# Minibinder design against a Patescibacteria response regulator

The target was a response regulator transcription factor from the Patescibacteria group.

Target sequence: MLEIMQLALIVEDDSLLAETLSLALSQKGLKISTAHCLQTALELIKEQEFDLAIVDRVLPDGDGLQLVEELTSSAYQTRILVLTTQSEIIEKNKGLKLGADDYLSKPFNHQELMLRVNNLLAKQKIYSPQVITYKNLTLFPEICKLIINDQHSNLRPKETQILACLIYHRGLVVTDKVLIDFVWGDEGKTPIHRSLAVYIRRLRMALGLESERLKTIRGVGYCLS

Starting binder sequence: DEEDEGELSRRFLELFIRILRRFIEKGENDPDFGEETKQQLEFFLSLLEDFQEDDDGDFDIDKIREVLIKQLRKAKRKQQ

Here is the predicted structure of the unmutated complex.
Amino acid sequence: MLEIMQLALIVEDDSLLAETLSLALSQKGLKISTAHCLQTALELIKEQEFDLAIVDRVLPDGDGLQLVEELTSSAYQTRILVLTTQSEIIEKNKGLKLGADDYLSKPFNHQELMLRVNNLLAKQKIYSPQVITYKNLTLFPEICKLIINDQHSNLRPKETQILACLIYHRGLVVTDKVLIDFVWGDEGKTPIHRSLAVYIRRLRMALGLESERLKTIRGVGYCLS
Amino acid sequence: DEEDEGELSRRFLELFIRILRRFIEKGENDPDFGEETKQQLEFFLSLLEDFQEDDDGDFDIDKIREVLIKQLRKAKRKQQ
Repeated sequence: MLEIMQLALIVEDDSLLAETLSLALSQKGLKISTAHCLQTALELIKEQEFDLAIVDRVLPDGDGLQLVEELTSSAYQTRILVLTTQSEIIEKNKGLKLGADDYLSKPFNHQELMLRVNNLLAKQKIYSPQVITYKNLTLFPEICKLIINDQHSNLRPKETQILACLIYHRGLVVTDKVLIDFVWGDEGKTPIHRSLAVYIRRLRMALGLESERLKTIRGVGYCLS
Repeated sequence: DEEDEGELSRRFLELFIRILRRFIEKGENDPDFGEETKQQLEFFLSLLEDFQEDDDGDFDIDKIREVLIKQLRKAKRKQQ
């Protein structure tokens, strides 16, 4: 099954710790870039976009929070995990105000790291790409725009999120629960049983001639062939 | 062949885990063995144990060996 490769940046001046973190993240199939100082990290984020950044606060040429500030000013939604010490816990609030998604205090074990990384990456998979392509479909999730063979259409936000989720799972049946959790999970207790079918119908209208590719698997969910 | 390489890699992984555990245990009796050094080695040990427990997982044994050697060298130099 084809999956979208996620990119990670590790910013850590201890080269051995950086290598160890890279081994840990490679278990998840991430493509990893490493910077050992703030300046190198700043150059890397100019050259490519990352889905995840693991950033140490203390770097030889500055405070890692400068990188957080640069990443949050970008339109691309990089998920940011800041590595801190216990004495820096009080300063966590400053990093959260600058847009960091989570903090992890040293010392930490492998399982603590991977739990936080997995949570951050789950959210990032749908909101990060500025464009998603699948066969003749091109989706711009941030502006809710769909292009099919040069025909442009605008989607509603929830339809956009549904389509992105289906494209991510390419040909697999995505259950109603997975779709609901993905699209409405951040909005709390919205009851959506009939609402999901309404959104799917609207999405089919936007797909036009391609609507047959969005299949209903009764009692289970939907798939996009 | 591919199955033989996988079995050999997992046997080396078992060896590396044992070496690392013994090194950490020996260092706990050494007053020059710093707490940061212990924590970094325990993080790496936990990672190797996860590789061992994931029967279907793939790992680069050569890279693991390389990092292990670096970790042990760093720990010994700090004890001097």

All structures and binding effects described here were predicted by computation, not measured in a laboratory.

Design 1. D50->I/Q71->M was predicted to underperform the baseline, the starting binder. In the binder, D50 on helix 2 had rested against target H110, while Q71 on helix 3 had packed on target L16 and hydrogen-bonded to T20. The variant could not be placed on the target with confidence. Losing polar groups may have hurt, but neither change could be singled out. The baseline was kept.

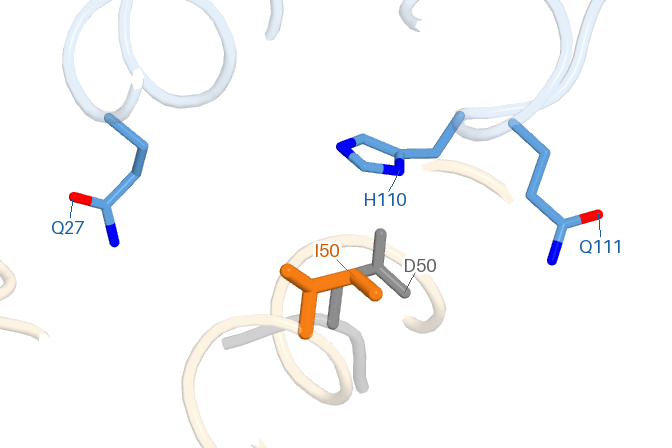
D50->I near target Q27, H110 and Q111, with the old side chain in gray, the new one in orange and target residues in blue. Here and below, any dashes link polar atoms that lie close in one sampled model; the text counts only contacts that most of the models share.

Design 2. For Q40->F/Q71->Y, the computed verdict was neutral for binding. On helix 2, binder Q40 had only grazed target D14, whereas F40 packed against target L17. Y71 preserved both the L16 contact and the T20 hydrogen bond, but binder K74 stopped packing on L16. Gains and losses may have balanced, and neither change was retained.

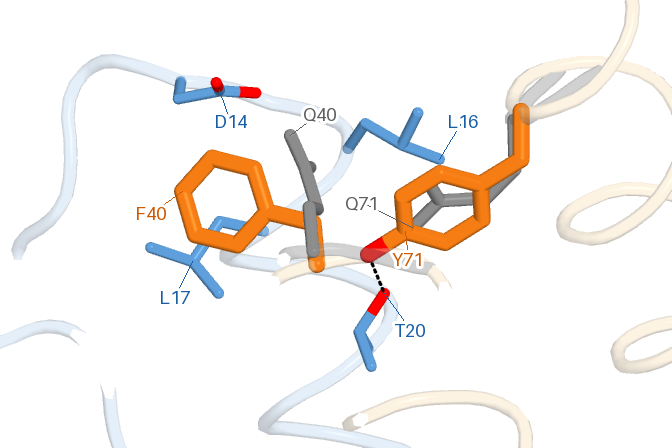
Q40->F/Q71->Y with target D14, L16, L17 and T20, the old binder overlaid on the new pose.

Design 3. The I64->F variant's predicted affinity decreased. Binder I64, on helix 3, had lain against target L23, and with phenylalanine there no reliable pose emerged. The ring was possibly too bulky for a site that accommodated an aliphatic side chain. I64 stayed.

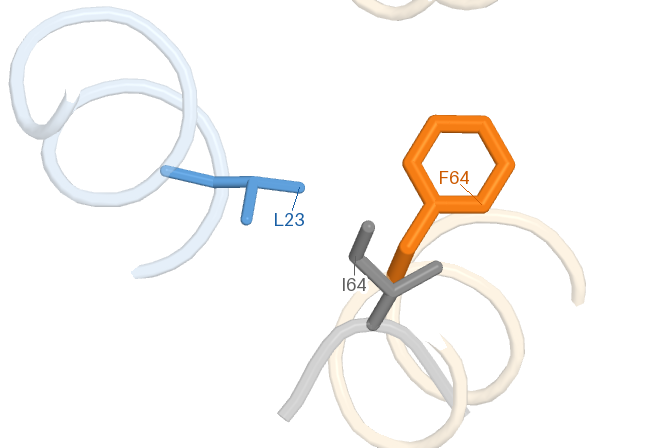
I64->F beside target L23.

Design 4. Q39->D/Q40->M was predicted to preserve the baseline's affinity. On helix 2, binder D39 touched target P107 just as glutamine had, and M40 exchanged a marginal contact with target D14 for packing on L17. As in design 2, reaching L17 with a hydrophobic side chain brought no evident net benefit. The pair was not adopted.

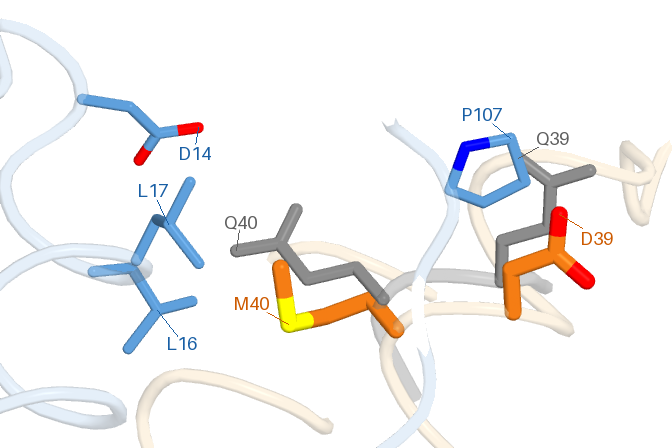
Q39->D/Q40->M with target D14, L16, L17 and P107.

Design 5. K63->M produced modelled binding equivalent to the baseline's. Methionine kept this helix 3 position against target L23 but gave up the lysine's salt bridge to target E19. Binder E66 also ceased to sit near the like-charged E19, so reduced repulsion may have offset the lost attraction. The baseline was unchanged.

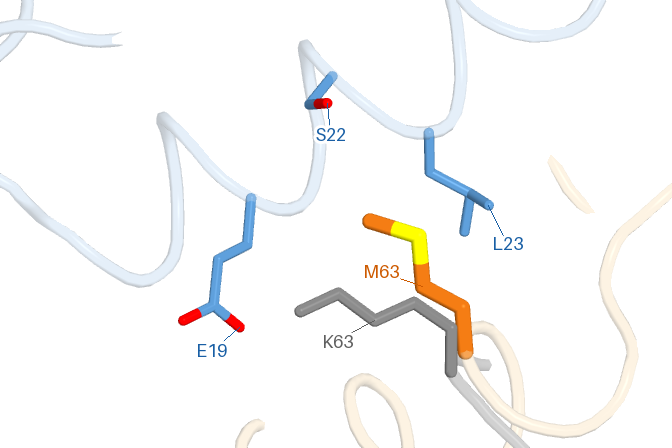
K63->M with target E19, S22 and L23.

Design 6. With K63->P/E66->Q, the binder was predicted to perform like the baseline. P63 had no salt bridge to target E19 and only brushed L23. Q66 removed the negative charge near E19 and made no lasting contact with the target. Here too an attraction and a repulsion disappeared together and may have cancelled. Neither change was carried forward.

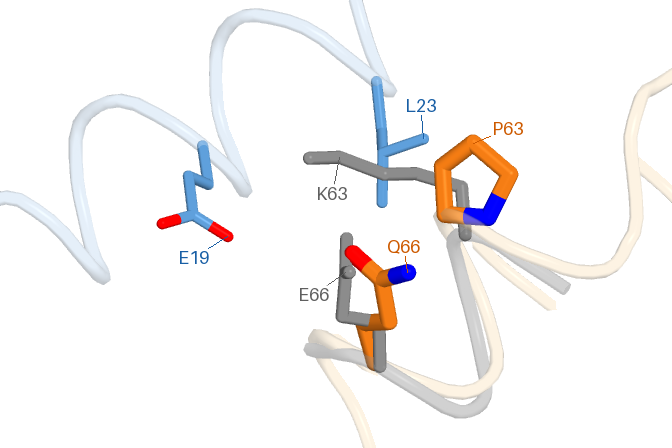
K63->P/E66->Q with target E19 and L23.

Design 7. D1->G/F43->L was computed to be stabilizing for binding. Binder position 1, in a loop, had no steady target contact before or after. On helix 2, F43 had packed against target T20, F108, N109, H110 and L113, while the smaller L43 reached only T20, F108 and N109. New hydrogen bonds formed from binder Q40 to target D14 and from binder S46 to the backbone of target H110. Binder I64 left L23, and E66 no longer lay near E19. Leucine may have let helix 2 settle into a better position, although its effect was not separated from that of G1. This design became the baseline.

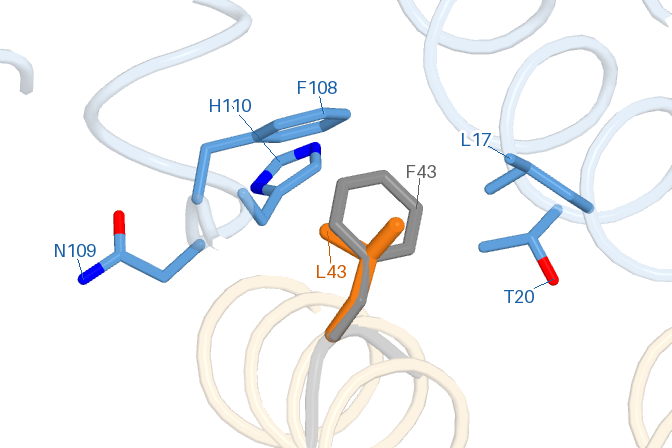
F43->L with target L17, T20, F108, N109 and H110, the old binder overlaid on the new pose.

Design 8. The Q71->H/K74->R variant's predicted affinity increased. Both helix 3 positions kept their roles: H71 packed on target L16 and hydrogen-bonded to T20, and R74 packed on L16 and formed a salt bridge with D14. Binder K70 additionally packed against target E19. A more rigid ring and a broader charged group might have made the same interactions more favorable, but the contacts did not show which change mattered. Both entered the baseline.

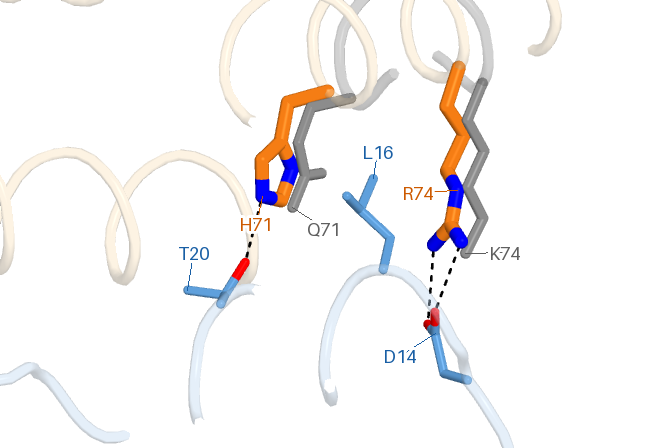
Q71->H/K74->R with target D14, L16 and T20.

Design 9. L47->I was predicted to enhance affinity relative to the baseline. On helix 2, leucine had touched target L23, A24 and H110; isoleucine kept A24 and H110 but lay against T20 instead of L23. Binder F44 and I64 now packed on L23, and binder Q40 on target L17. Moving the side chain's branch closer to the backbone apparently improved how its neighbors fitted as well. I47 was carried forward.

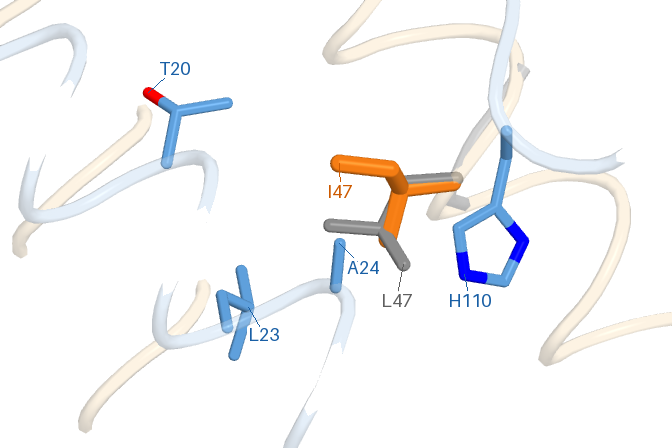
L47->I with target T20, L23, A24 and H110.

Design 10. S46->T/I47->Y produced much looser modelled binding than the baseline. On helix 2, S46 had packed on target N109 and hydrogen-bonded to the H110 backbone, whereas T46 only packed on H110. Y47 kept A24 and H110 but traded T20 for L23. Binder L43 gained contact with H110, but Q40 lost L17, F44 lost L23, and D50 lost a hydrogen bond to H110. The added bulk probably disturbed the seating of the helix, though either change could have been responsible. Both were dropped.

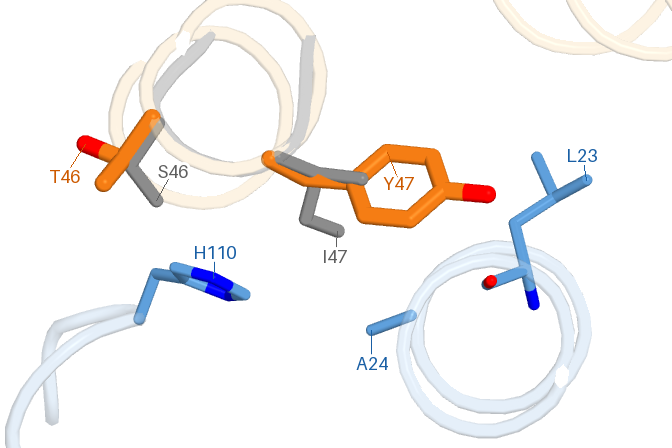
S46->T/I47->Y with target L23, A24 and H110, the old binder overlaid on the new pose.

Design 11. With Q39->D alone, the binder was predicted to match the baseline. Aspartate lay against target P107 as glutamine had. Together with design 4, this suggested that the contact tolerated a shorter, negatively charged side chain. Q39 was kept.

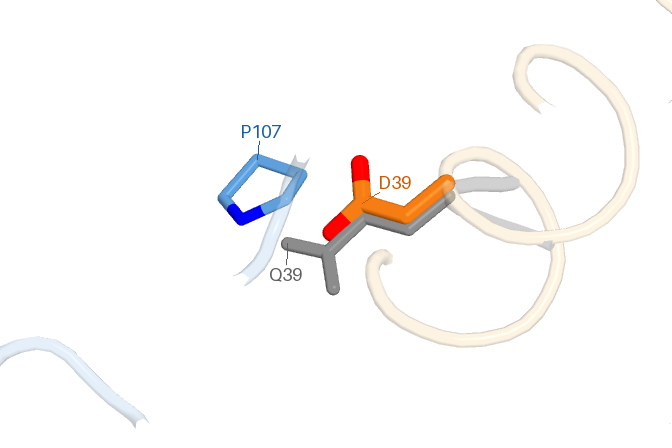
Q39->D beside target P107.

Design 12. Q39->R/K70->L was computed to be strongly destabilizing for binding. Binder R39 still touched target P107. On helix 3, K70 had packed on target L16 and E19 and formed a salt bridge with E19, while L70 kept only L16. The loss of a long, charged side chain beside this acidic residue was a plausible cause, but an effect of R39 could not be excluded. The baseline stood.

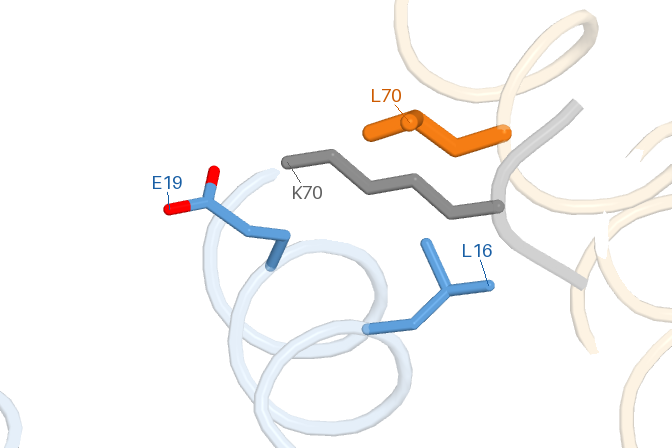
K70->L with target L16 and E19.

Design 13. The R74->F variant's predicted affinity fell sharply. Phenylalanine still packed on target L16 but could not replace the salt bridge to D14. Binder Q40 also lost contact with target L17, and binder S46 its packing on N109. This single change suggested that the positive charge helped hold the binder in place, and that hydrophobic packing alone was no substitute. R74 was retained.

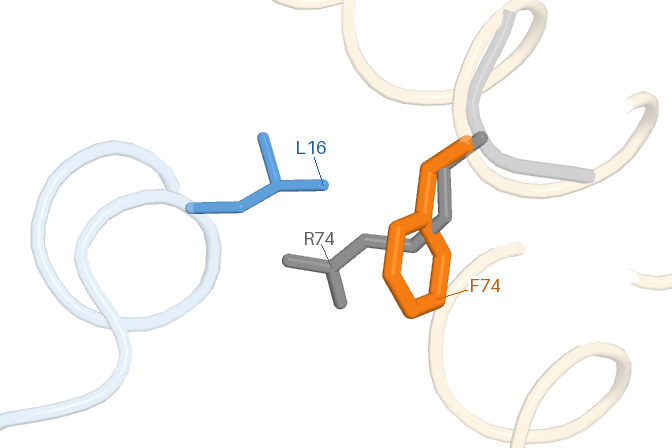
R74->F beside target L16, the old binder overlaid on the new pose.

Design 14. D50->H/K70->R was predicted to leave affinity about where it was. Binder H50 still packed on target H110, but hydrogen-bonded to target Q27 where aspartate had bonded to H110. R70 stayed on target L16 and exchanged its E19 contacts, including the salt bridge, for a hydrogen bond to S15. The new polar partners may have compensated for the old, so the E19 salt bridge did not appear indispensable. The pair was not adopted.

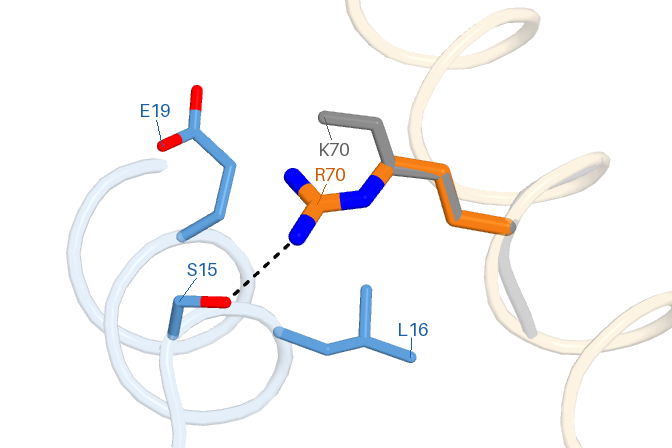
K70->R with target S15, L16 and E19, the old binder overlaid on the new pose.

Design 15. Q39->E/K70->Y produced looser modelled binding than the baseline. Binder E39 remained against target P107. Y70 packed on target L16 but lost E19 and, unlike R70, gained no hydrogen bond. This was consistent with position 70 needing a polar partner or a positive charge, although E39 was not tested alone. Both changes were discarded.

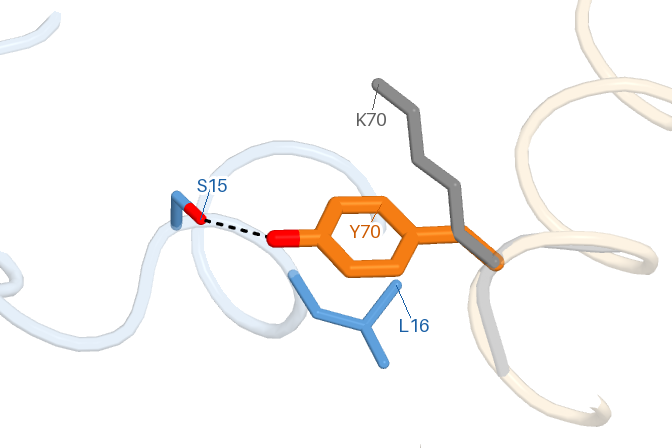
K70->Y with target S15 and L16, the old binder overlaid on the new pose.

Design 16. With E36->Y/I64->N, the binder was predicted to underperform the baseline. On helix 2, Y36 replaced a like-charge approach to target D14 with a hydrogen bond. N64 stayed against target L23 and hydrogen-bonded to Q27. Binder D50 gained a salt bridge to target K28, and binder K63 and V67 packed on L23. However, binder Q40 lost its hydrogen bond to D14, L43 left T20, and F44 left L23. The losses along helix 2 may have outweighed the gains, but could not be traced to either change. The baseline was kept.

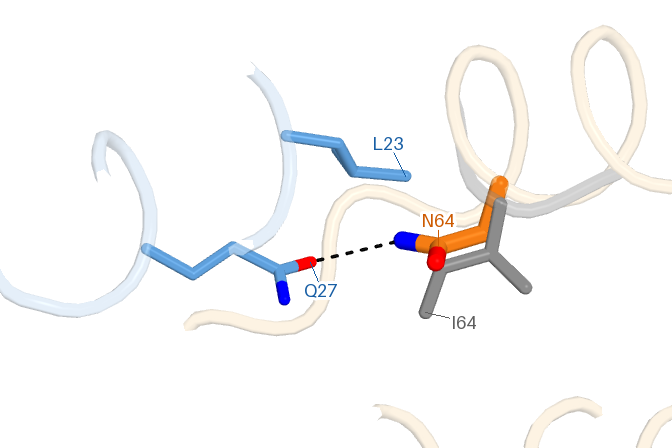
I64->N with target L23 and Q27.

Design 17. For I64->V, the computed verdict was neutral for binding. Valine, one carbon smaller and similarly branched, still packed on target L23. A compact aliphatic side chain seemed sufficient there, and I64 remained.

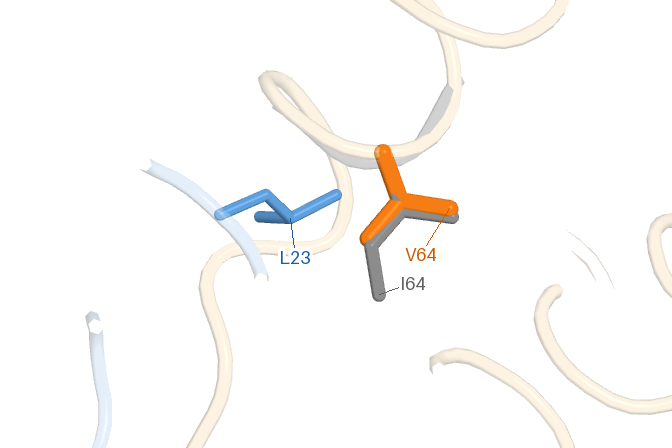
I64->V beside target L23.

The best binder overall was design 9, carrying D1->G/F43->L/L47->I/Q71->H/K74->R. It was predicted to bind far better than the starting binder, with a confidently modelled interface.

Final binder sequence: GEEDEGELSRRFLELFIRILRRFIEKGENDPDFGEETKQQLELFLSILEDFQEDDDGDFDIDKIREVLIKHLRRAKRKQQ

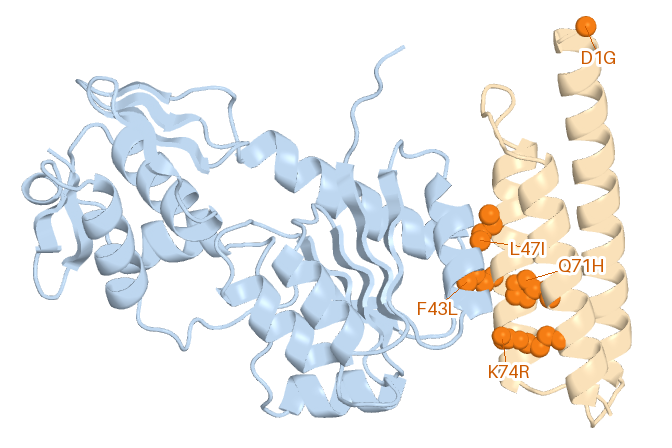
The final complex, with the target in pale blue, the binder in pale orange and side chains that differ from the start as orange spheres.

On binder helix 2, the predictions favored medium-sized aliphatic side chains: leucine at 43 against target T20, F108 and N109, and isoleucine at 47 against T20, A24 and H110. Designs with aromatic residues at these positions fared worse, though always alongside another difference. Around them, the favored arrangement had F44 and F51 on target L23, and hydrogen bonds from Q40 to target D14 and from S46 and D50 to target H110.

On helix 3, the predictions favored side chains that could both pack on target L16 and reach a polar partner. That meant lysine or arginine at 70 for target E19 or S15, a hydrogen-bonding residue such as histidine at 71 for T20, and a positive residue at 74 for D14, with arginine in the best design. Position 64 suited isoleucine or valine against target L23, while 39 and 63 tolerated the substitutions tested there alone. The predictions argued most directly against phenylalanine at 64 or 74. More tentatively, they argued against uncharged replacements at 70, hydrophobic replacements at 50 and 71 together, and new polar contacts gained at the expense of helix 2 packing.